The target was the serine-protein kinase RsbW.

Target sequence: MKDRFALEIEGKLENLSLIGDFIGDSMRSFGLDNHKIFEVQLAVDEACTNIIEYGYANEVGMIDIACQRKGDEIVVVIKDRGKPFDPTSVQPPDLNASLEERKAGGLGIYFMKTLMDEVKYEFKEGKNVLTMVVRVSLK

Starting antibody Fv, with VH and VL each numbered sequentially: VH: EVQLVESGGGLVKPGGSLKLSCTASGFTFSNYYMSWVRQTPEKRLEWVAFIFRSGSFTYYPDTVKGRFTISRDNAENTLYLQMSSLKSEDTAIYYCARVVGRTLGYWGLGTTLTVSS VL: DIQMTQSPSSLSASLGGRVTITCKASQDIGGYLAWYQHKPGKGPRLLIHYASTLEPGIPSRFSGSGSGRDYSFSISNLEPEDVATYYCLQYYNFVSFGAGTKLELK

Predicted complex (target, then binder):
């Protein structure tokens, strides 16, 4: 049974759909339903868009994505060599404030933090390493 | 001020096609996920389509899957809904809506599609 | 699909009065429920998100509560401008709406 998938791809907005397909296929192979697949795709799309727009800005760099199922956990690791940026250090939007007053970057952090069970960031060996964990219910 | 203005509605015969547009202003359009929602003559609201902020991925309910295509042009701040193989049950007021958080925050004024023989 | 059962389908109340509208989800939606006001000729207006969080600019006489599958929306001190149709929306798994409640004043 295959429990790990990986993708290396240029960090371009036009490649986000290929990244989404990779996540969809990987999560289906792990046995997730369409709702969970959508949530993981949304979180990954936000993370990769941040890398493309902030980490690489006006340059093209590579994004490495690895998905692994470990028992009741699915782990998605995203690596890039762009400008160091810790998305977990950005304050999430105040959920008690108007949705319309929230900033776009805060909306991306909101999706990652509300849809993923864990989000961890490291910068090591010249790479940003973002780790997201989804815990799968046994039902 | 946030504005969403739908256009392109009209009268179409069954089996026909129509493309709706929604022009956005007052916010950074490319930072928001967008959706189309319709209100039927019976006053029921139904989700029709959802698109990621870059346009990378789209989602549809089974009722319109394969017949409707949501798309966006972020350079022109415009959202689209291409509809084909139209049926009488597609008659509705169509709203574009900005997704904020996980729900539909701001909605446009709507444009009316009537599908009639 | 998550089905939302909204009650009542219509109601009539006096100025200054109080009304309550309910929505029951077909499964636990974790508080991911919003309330909208819809008047003819306008787009729906978001009043409340996440079951009980009032949007800025919405009068405090609007309120929401609930958890799990069962949610309530109330308007106190009714005013003429509250004449509208009200909808609940779950946004836990994509979106789906309640059938709506038409509010009229006596």

Every structure and every change in binding described here was a prediction rather than a measurement.

## Candidate 1

The first candidate was VH F50M + VH Y106F + VL F94Y. Both VH F50 and VL F94 rested against target F38, while VH Y106 had no stable contact. With these replacements, the binder was predicted to bind less avidly, and the starting design remained the incumbent, the best so far. No reliable pose emerged, so disturbed aromatic packing around F38 was only a possible cause.

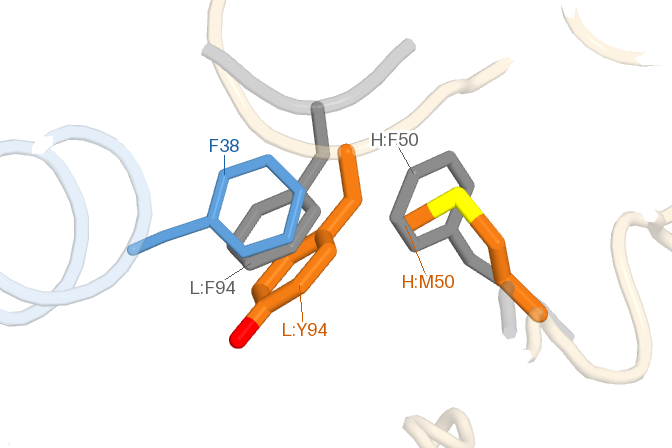
VL F94Y and VH F50M near target F38, with old side chains gray, new ones orange and target residues blue. Throughout, dashed lines are the polar contacts of just the one model drawn; only those that persist from model to model count as bonds in the text.

## Candidate 2

In VH N31D + VH F50W, the old asparagine had grazed target A104 and the phenylalanine had lain against F38. If these replacements were made, the prediction ran, binding would be worse. The pose was again uncertain. Tryptophan may have been too bulky beside F38, or the added negative charge unwelcome.

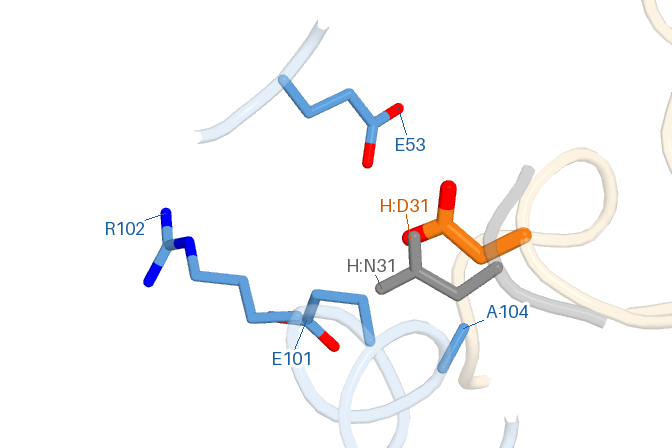
VH N31D with target E53, E101, R102 and A104.

## Candidate 3

Next came VH N31R + VH G101E + VL G31K. VH N31 skimmed target A104, VH G101 skimmed L107 and F111, and VL G31 held no contact. The computed verdict: probable improvement, and a new incumbent.

VH R31 formed a salt bridge with target E53 and a hydrogen bond to Y54. VH E101 paired with target R102 and leaned on F111, while VL K31 found no partner. Turning marginal contacts into complementary charge pairs likely helped, though no replacement was tested alone.

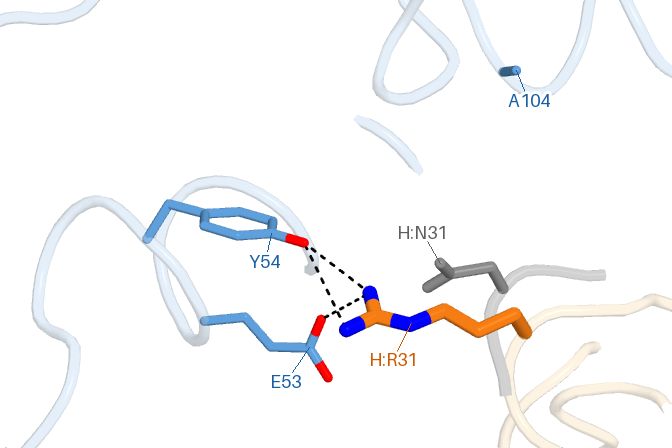
VH N31R with target E53, Y54 and A104.

## Candidate 4

VH F57Y + VH R102E altered a ring lying over target S17, G20 and D21, and an arginine that bridged to E39 and touched F111 and L115. With this pair, the binder was expected to bind far less avidly. It could not be placed reliably, but a glutamate facing target E39 would plausibly have turned attraction into repulsion.

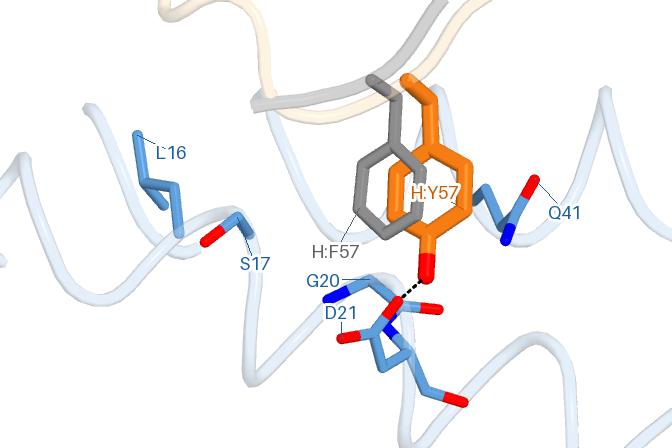
VH F57Y with target L16, S17, G20, D21 and Q41.

## Candidate 5

This candidate combined VH Y32E + VH Y59M + VH R102Y. Y32 brushed target E100 and K103, Y59 lay against F38 and hydrogen-bonded to Q41, and R102 held the bridge to E39. Once these were replaced, predicted binding was far worse, with no trustworthy pose. Losing both the positive charge and the Y59 hydroxyl was a plausible cause.

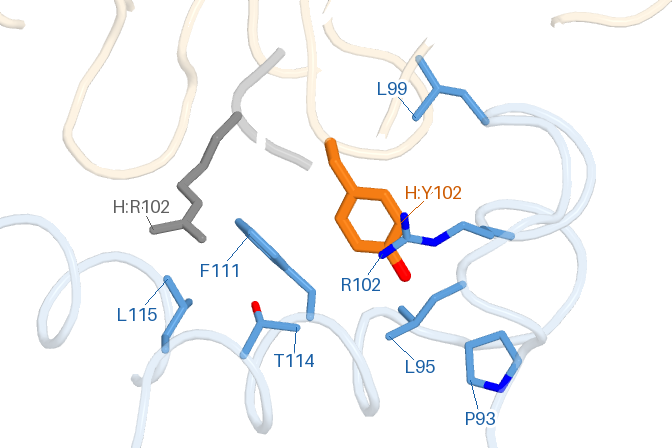
VH R102Y laid onto the earlier design's pose, with target residues including L99, R102, F111 and L115.

## Candidate 6

VH F52Y + VH Y59V changed neighboring aromatics in CDR-H2. F52 sat against target Q41, L42 and D45, and Y59 engaged F38 and Q41. The forecast on the target: probable severe impairment. The pose was unresolved, but valine lacked tyrosine's reach and hydroxyl, and the extra hydroxyl at VH 52 may have fitted poorly.

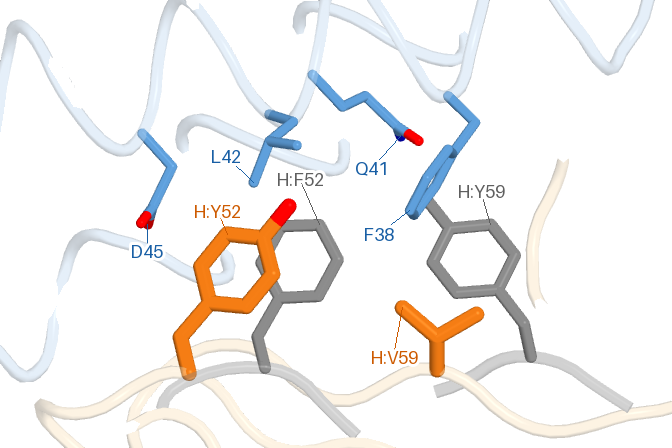
VH F52Y and VH Y59V with target F38, Q41, L42 and D45.

## Candidate 7

VH R102K + VH T103Y replaced the CDR-H3 arginine that met target E39, F111 and L115, and a threonine resting on L99. With these, the binder was predicted to bind more avidly, and it became the incumbent.

VH K102 kept the E39 bridge and added a hydrogen bond to H35, while VH Y103 only grazed target K103. VH R98, V100 and Y106 gained contacts with target E100, although the salt bridges from VH R31 and E101 disappeared. Unlike glutamate or tyrosine, lysine preserved the positive charge, which likely explained why it was tolerated.

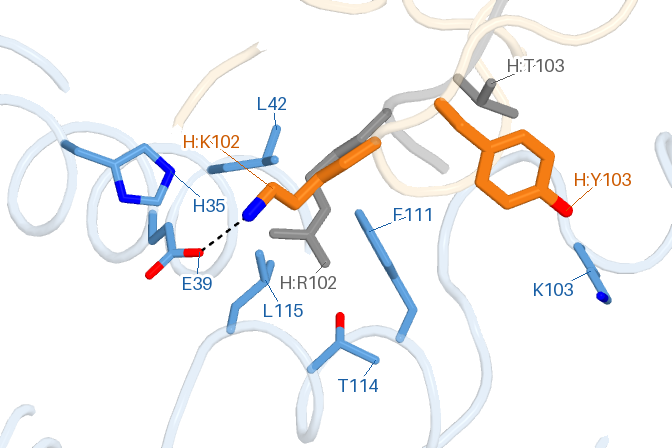
VH R102K and VH T103Y with target residues including H35, E39, K103 and F111.

## Candidate 8

In VH Y33L + VL F94S, the tyrosine had touched target L42, E46 and F111, hydrogen-bonding to E46. The phenylalanine had covered H35 and F38, with a backbone hydrogen bond to H35. If both were replaced, binding was expected to be far worse.

VH L33 retained only L42, VL S94 lost its hold, and the binder shifted, taking VH F50 off F38. The smaller side chains probably left this helical face poorly covered.

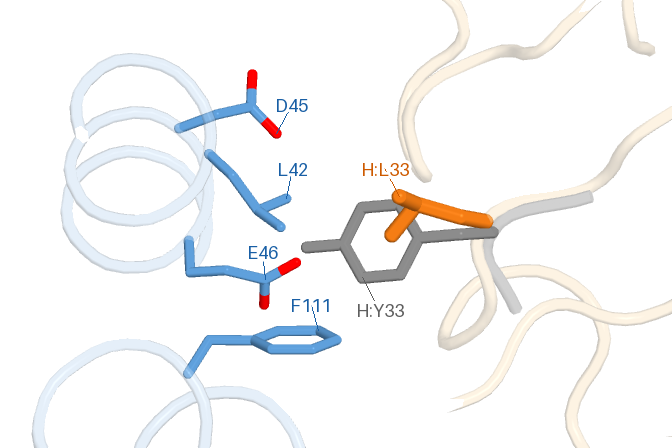
VH Y33L with target L42, D45, E46 and F111.

## Candidate 9

VH Y59Q + VH G105D exchanged the tyrosine at target F38 and Q41 and a glycine just touching E100. The modelled result: probable impairment.

VH Q59 still met F38 but lost the Q41 hydrogen bond. VH D105 bridged to target K103, yet VH R98, V100 and Y106 lost contacts with target E100, perhaps because aspartate repelled it. The new salt bridge apparently did not repay these losses.

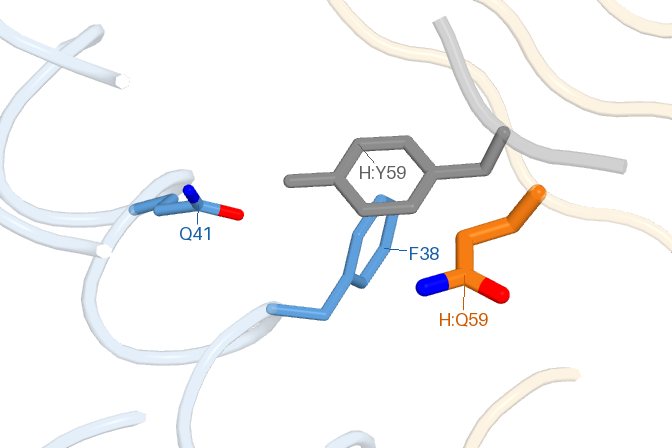
VH Y59Q with target F38 and Q41.

## Candidate 10

VH F57T + VH Y103V removed a ring spanning target S17, G20, D21 and Q41, and another that scarcely reached target K103. With the smaller residues, the binder was computed to bind more avidly, and it took over as incumbent.

VH T57 only brushed G20 and Q41, while VH V103 restored the L99 contact that threonine had made. VH R31 regained its bridge to E53 and VH Y32 bonded to E100, though VH Y33 lost its contacts with E46 and F111. A compact, branched side chain seemed to suit L99, and the ring at VH 57 appeared dispensable.

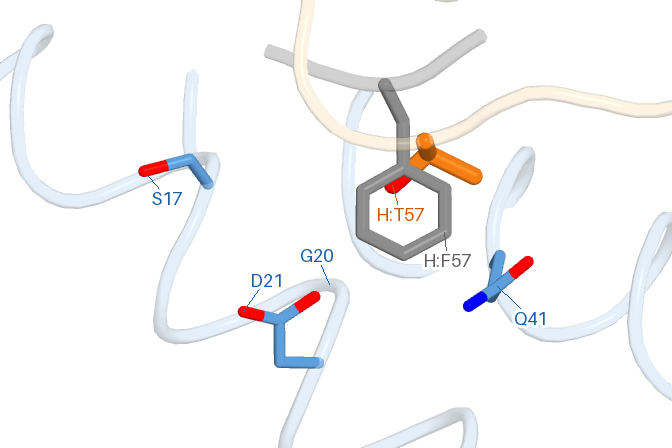
VH F57T with target S17, G20, D21 and Q41.

## Candidate 11

In VH F52Q + VL L54V, the phenylalanine had nestled among target F38, Q41, L42 and D45, and the leucine had skimmed N96. With both replaced, predicted binding was far worse.

VH Q52 offered just a hydrogen bond to D45, VL V54 had no lasting contact, and the pose moved. A polar bond was probably a poor trade for the ring's broad packing.

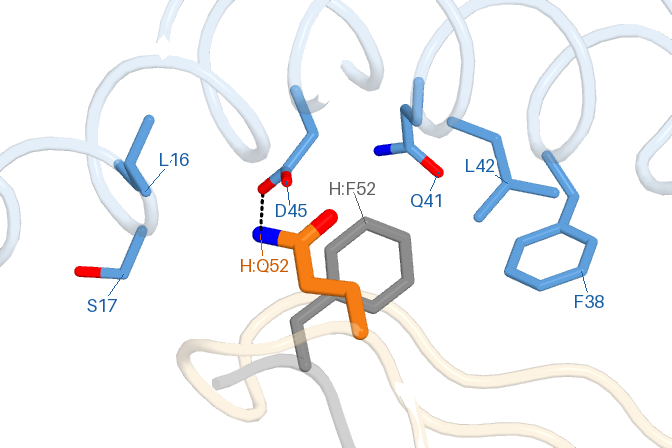
VH F52Q with target residues including F38, Q41, L42 and D45.

## Candidate 12

This candidate was VH F52Y + VH Y59L + VL E55I. F52 contacted target F38, Q41, L42 and D45, while Y59 lay on F38 and hydrogen-bonded to its backbone and to Q41. VL E55 brushed S98 and L99. The prediction: probable severe impairment.

The binder shifted. VH Y52 kept only L42 and D45, VH L59 touched F38 without hydrogen bonds, and VL I55 grazed N96. Every replacement tried at VH 52 or 59 had accompanied a predicted loss, suggesting that both original rings mattered, although none was tested singly.

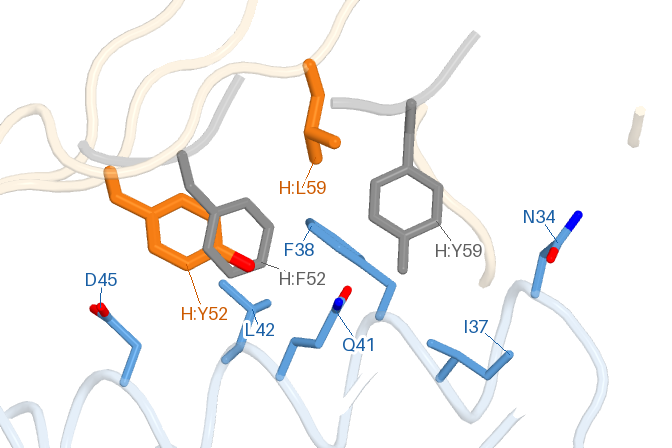
VH F52Y and VH Y59L with target residues including F38, Q41, L42 and D45.

## Candidate 13

VH S54A + VH S56G trimmed two CDR-H2 serines, the first lightly touching target L16 and S17, the second resting on S17. With them, the binder was expected to bind more avidly, and the candidate became the incumbent.

VH A54 and R53 now sat against L16, and the backbones of both A54 and G56 hydrogen-bonded to S17. Smaller side chains likely let the loop settle closer to this helix.

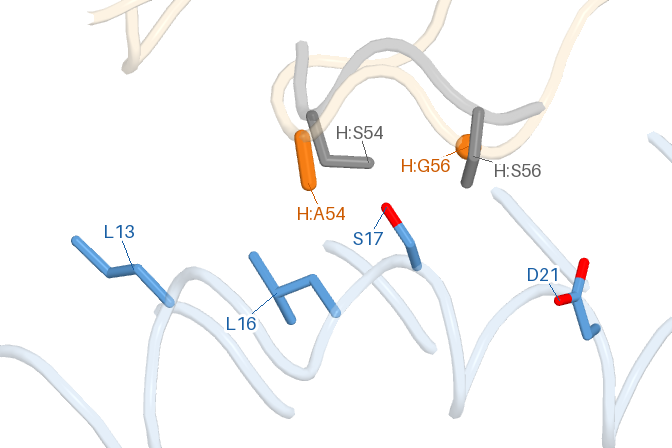
VH S54A and VH S56G with target L13, L16, S17 and D21.

## Candidate 14

In VH Y32H + VL T53L, the old residues had leaned on target K103 and N96, respectively. If both were replaced, binding was predicted to be about equally good, so the incumbent stayed. VH H32 skimmed E100, and VL L53 met L95 instead of N96. These positions seemed tolerant, unless opposing effects cancelled.

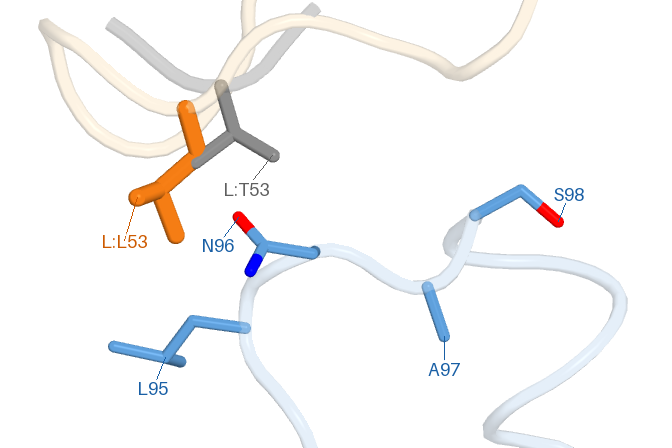
VL T53L with target L95, N96, A97 and S98.

## Candidate 15

VH R31Y + VH G105W replaced the arginine paired with target E53 and a glycine with no steady contact. The computed outcome: probable severe impairment.

VH Y31 found no partner. VH W105 reached L99 and E100, but VH Y33 lost its packing against D45 and VH R53 left L16. The missing salt bridge, the added bulk, or both may have been responsible.

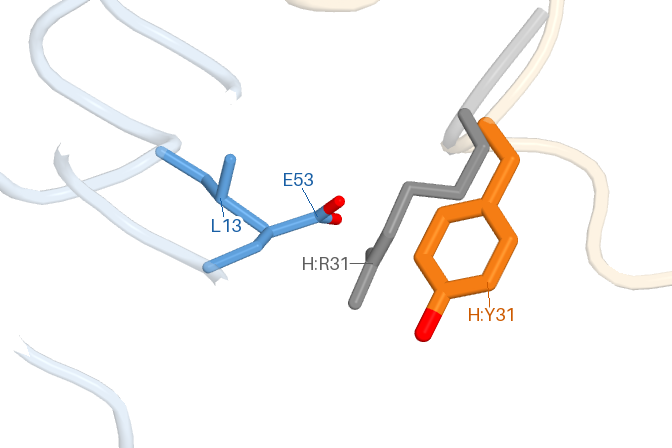
VH R31Y with target L13 and E53.

## What the predictions favor

Candidate 13 was best overall, with a confidently modelled interface and far better predicted binding than the start. It carried VH N31R + S54A + S56G + F57T + G101E + R102K + T103V, along with VL G31K.

Final sequence: VH: EVQLVESGGGLVKPGGSLKLSCTASGFTFSRYYMSWVRQTPEKRLEWVAFIFRAGGTTYYPDTVKGRFTISRDNAENTLYLQMSSLKSEDTAIYYCARVVEKVLGYWGLGTTLTVSS VL: DIQMTQSPSSLSASLGGRVTITCKASQDIGKYLAWYQHKPGKGPRLLIHYASTLEPGIPSRFSGSGSGRDYSFSISNLEPEDVATYYCLQYYNFVSFGAGTKLELK

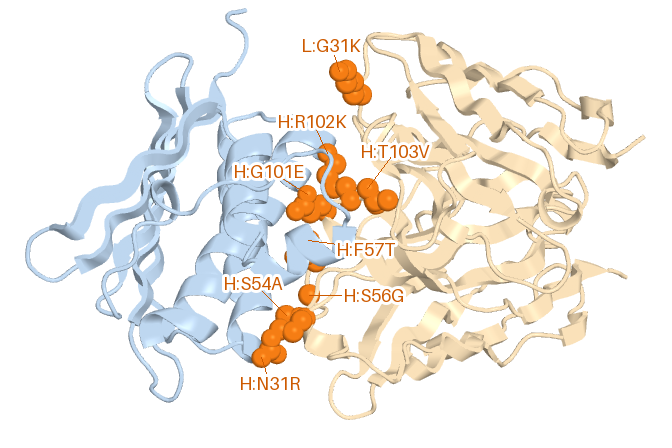
The final complex, with the target pale blue, the binder pale orange and side chains that differ from the start as orange spheres.

The predictions favored an aromatic core over target F38, Q41, L42 and D45: phenylalanine at VH 50, VH 52 and VL 94, and tyrosine at VH 33 and 59, where it also supplied hydrogen bonds.

Around that core, they favored complementary charges: VH R31 for target E53, VH R53 for D45 and E46, VH R98 for E100, VH K102 for E39, and VH E101 for target R102. Small residues at VH 54 and 56 suited L16 and S17, threonine sufficed at VH 57, and valines at VH 100 and 103 suited L99.

Since replacements always came in groups, the cautions were inferences too. The predictions argued against shrinking or altering the core rings, removing the positive charge at VH 31 or 102, and placing aspartate or tryptophan at VH 105.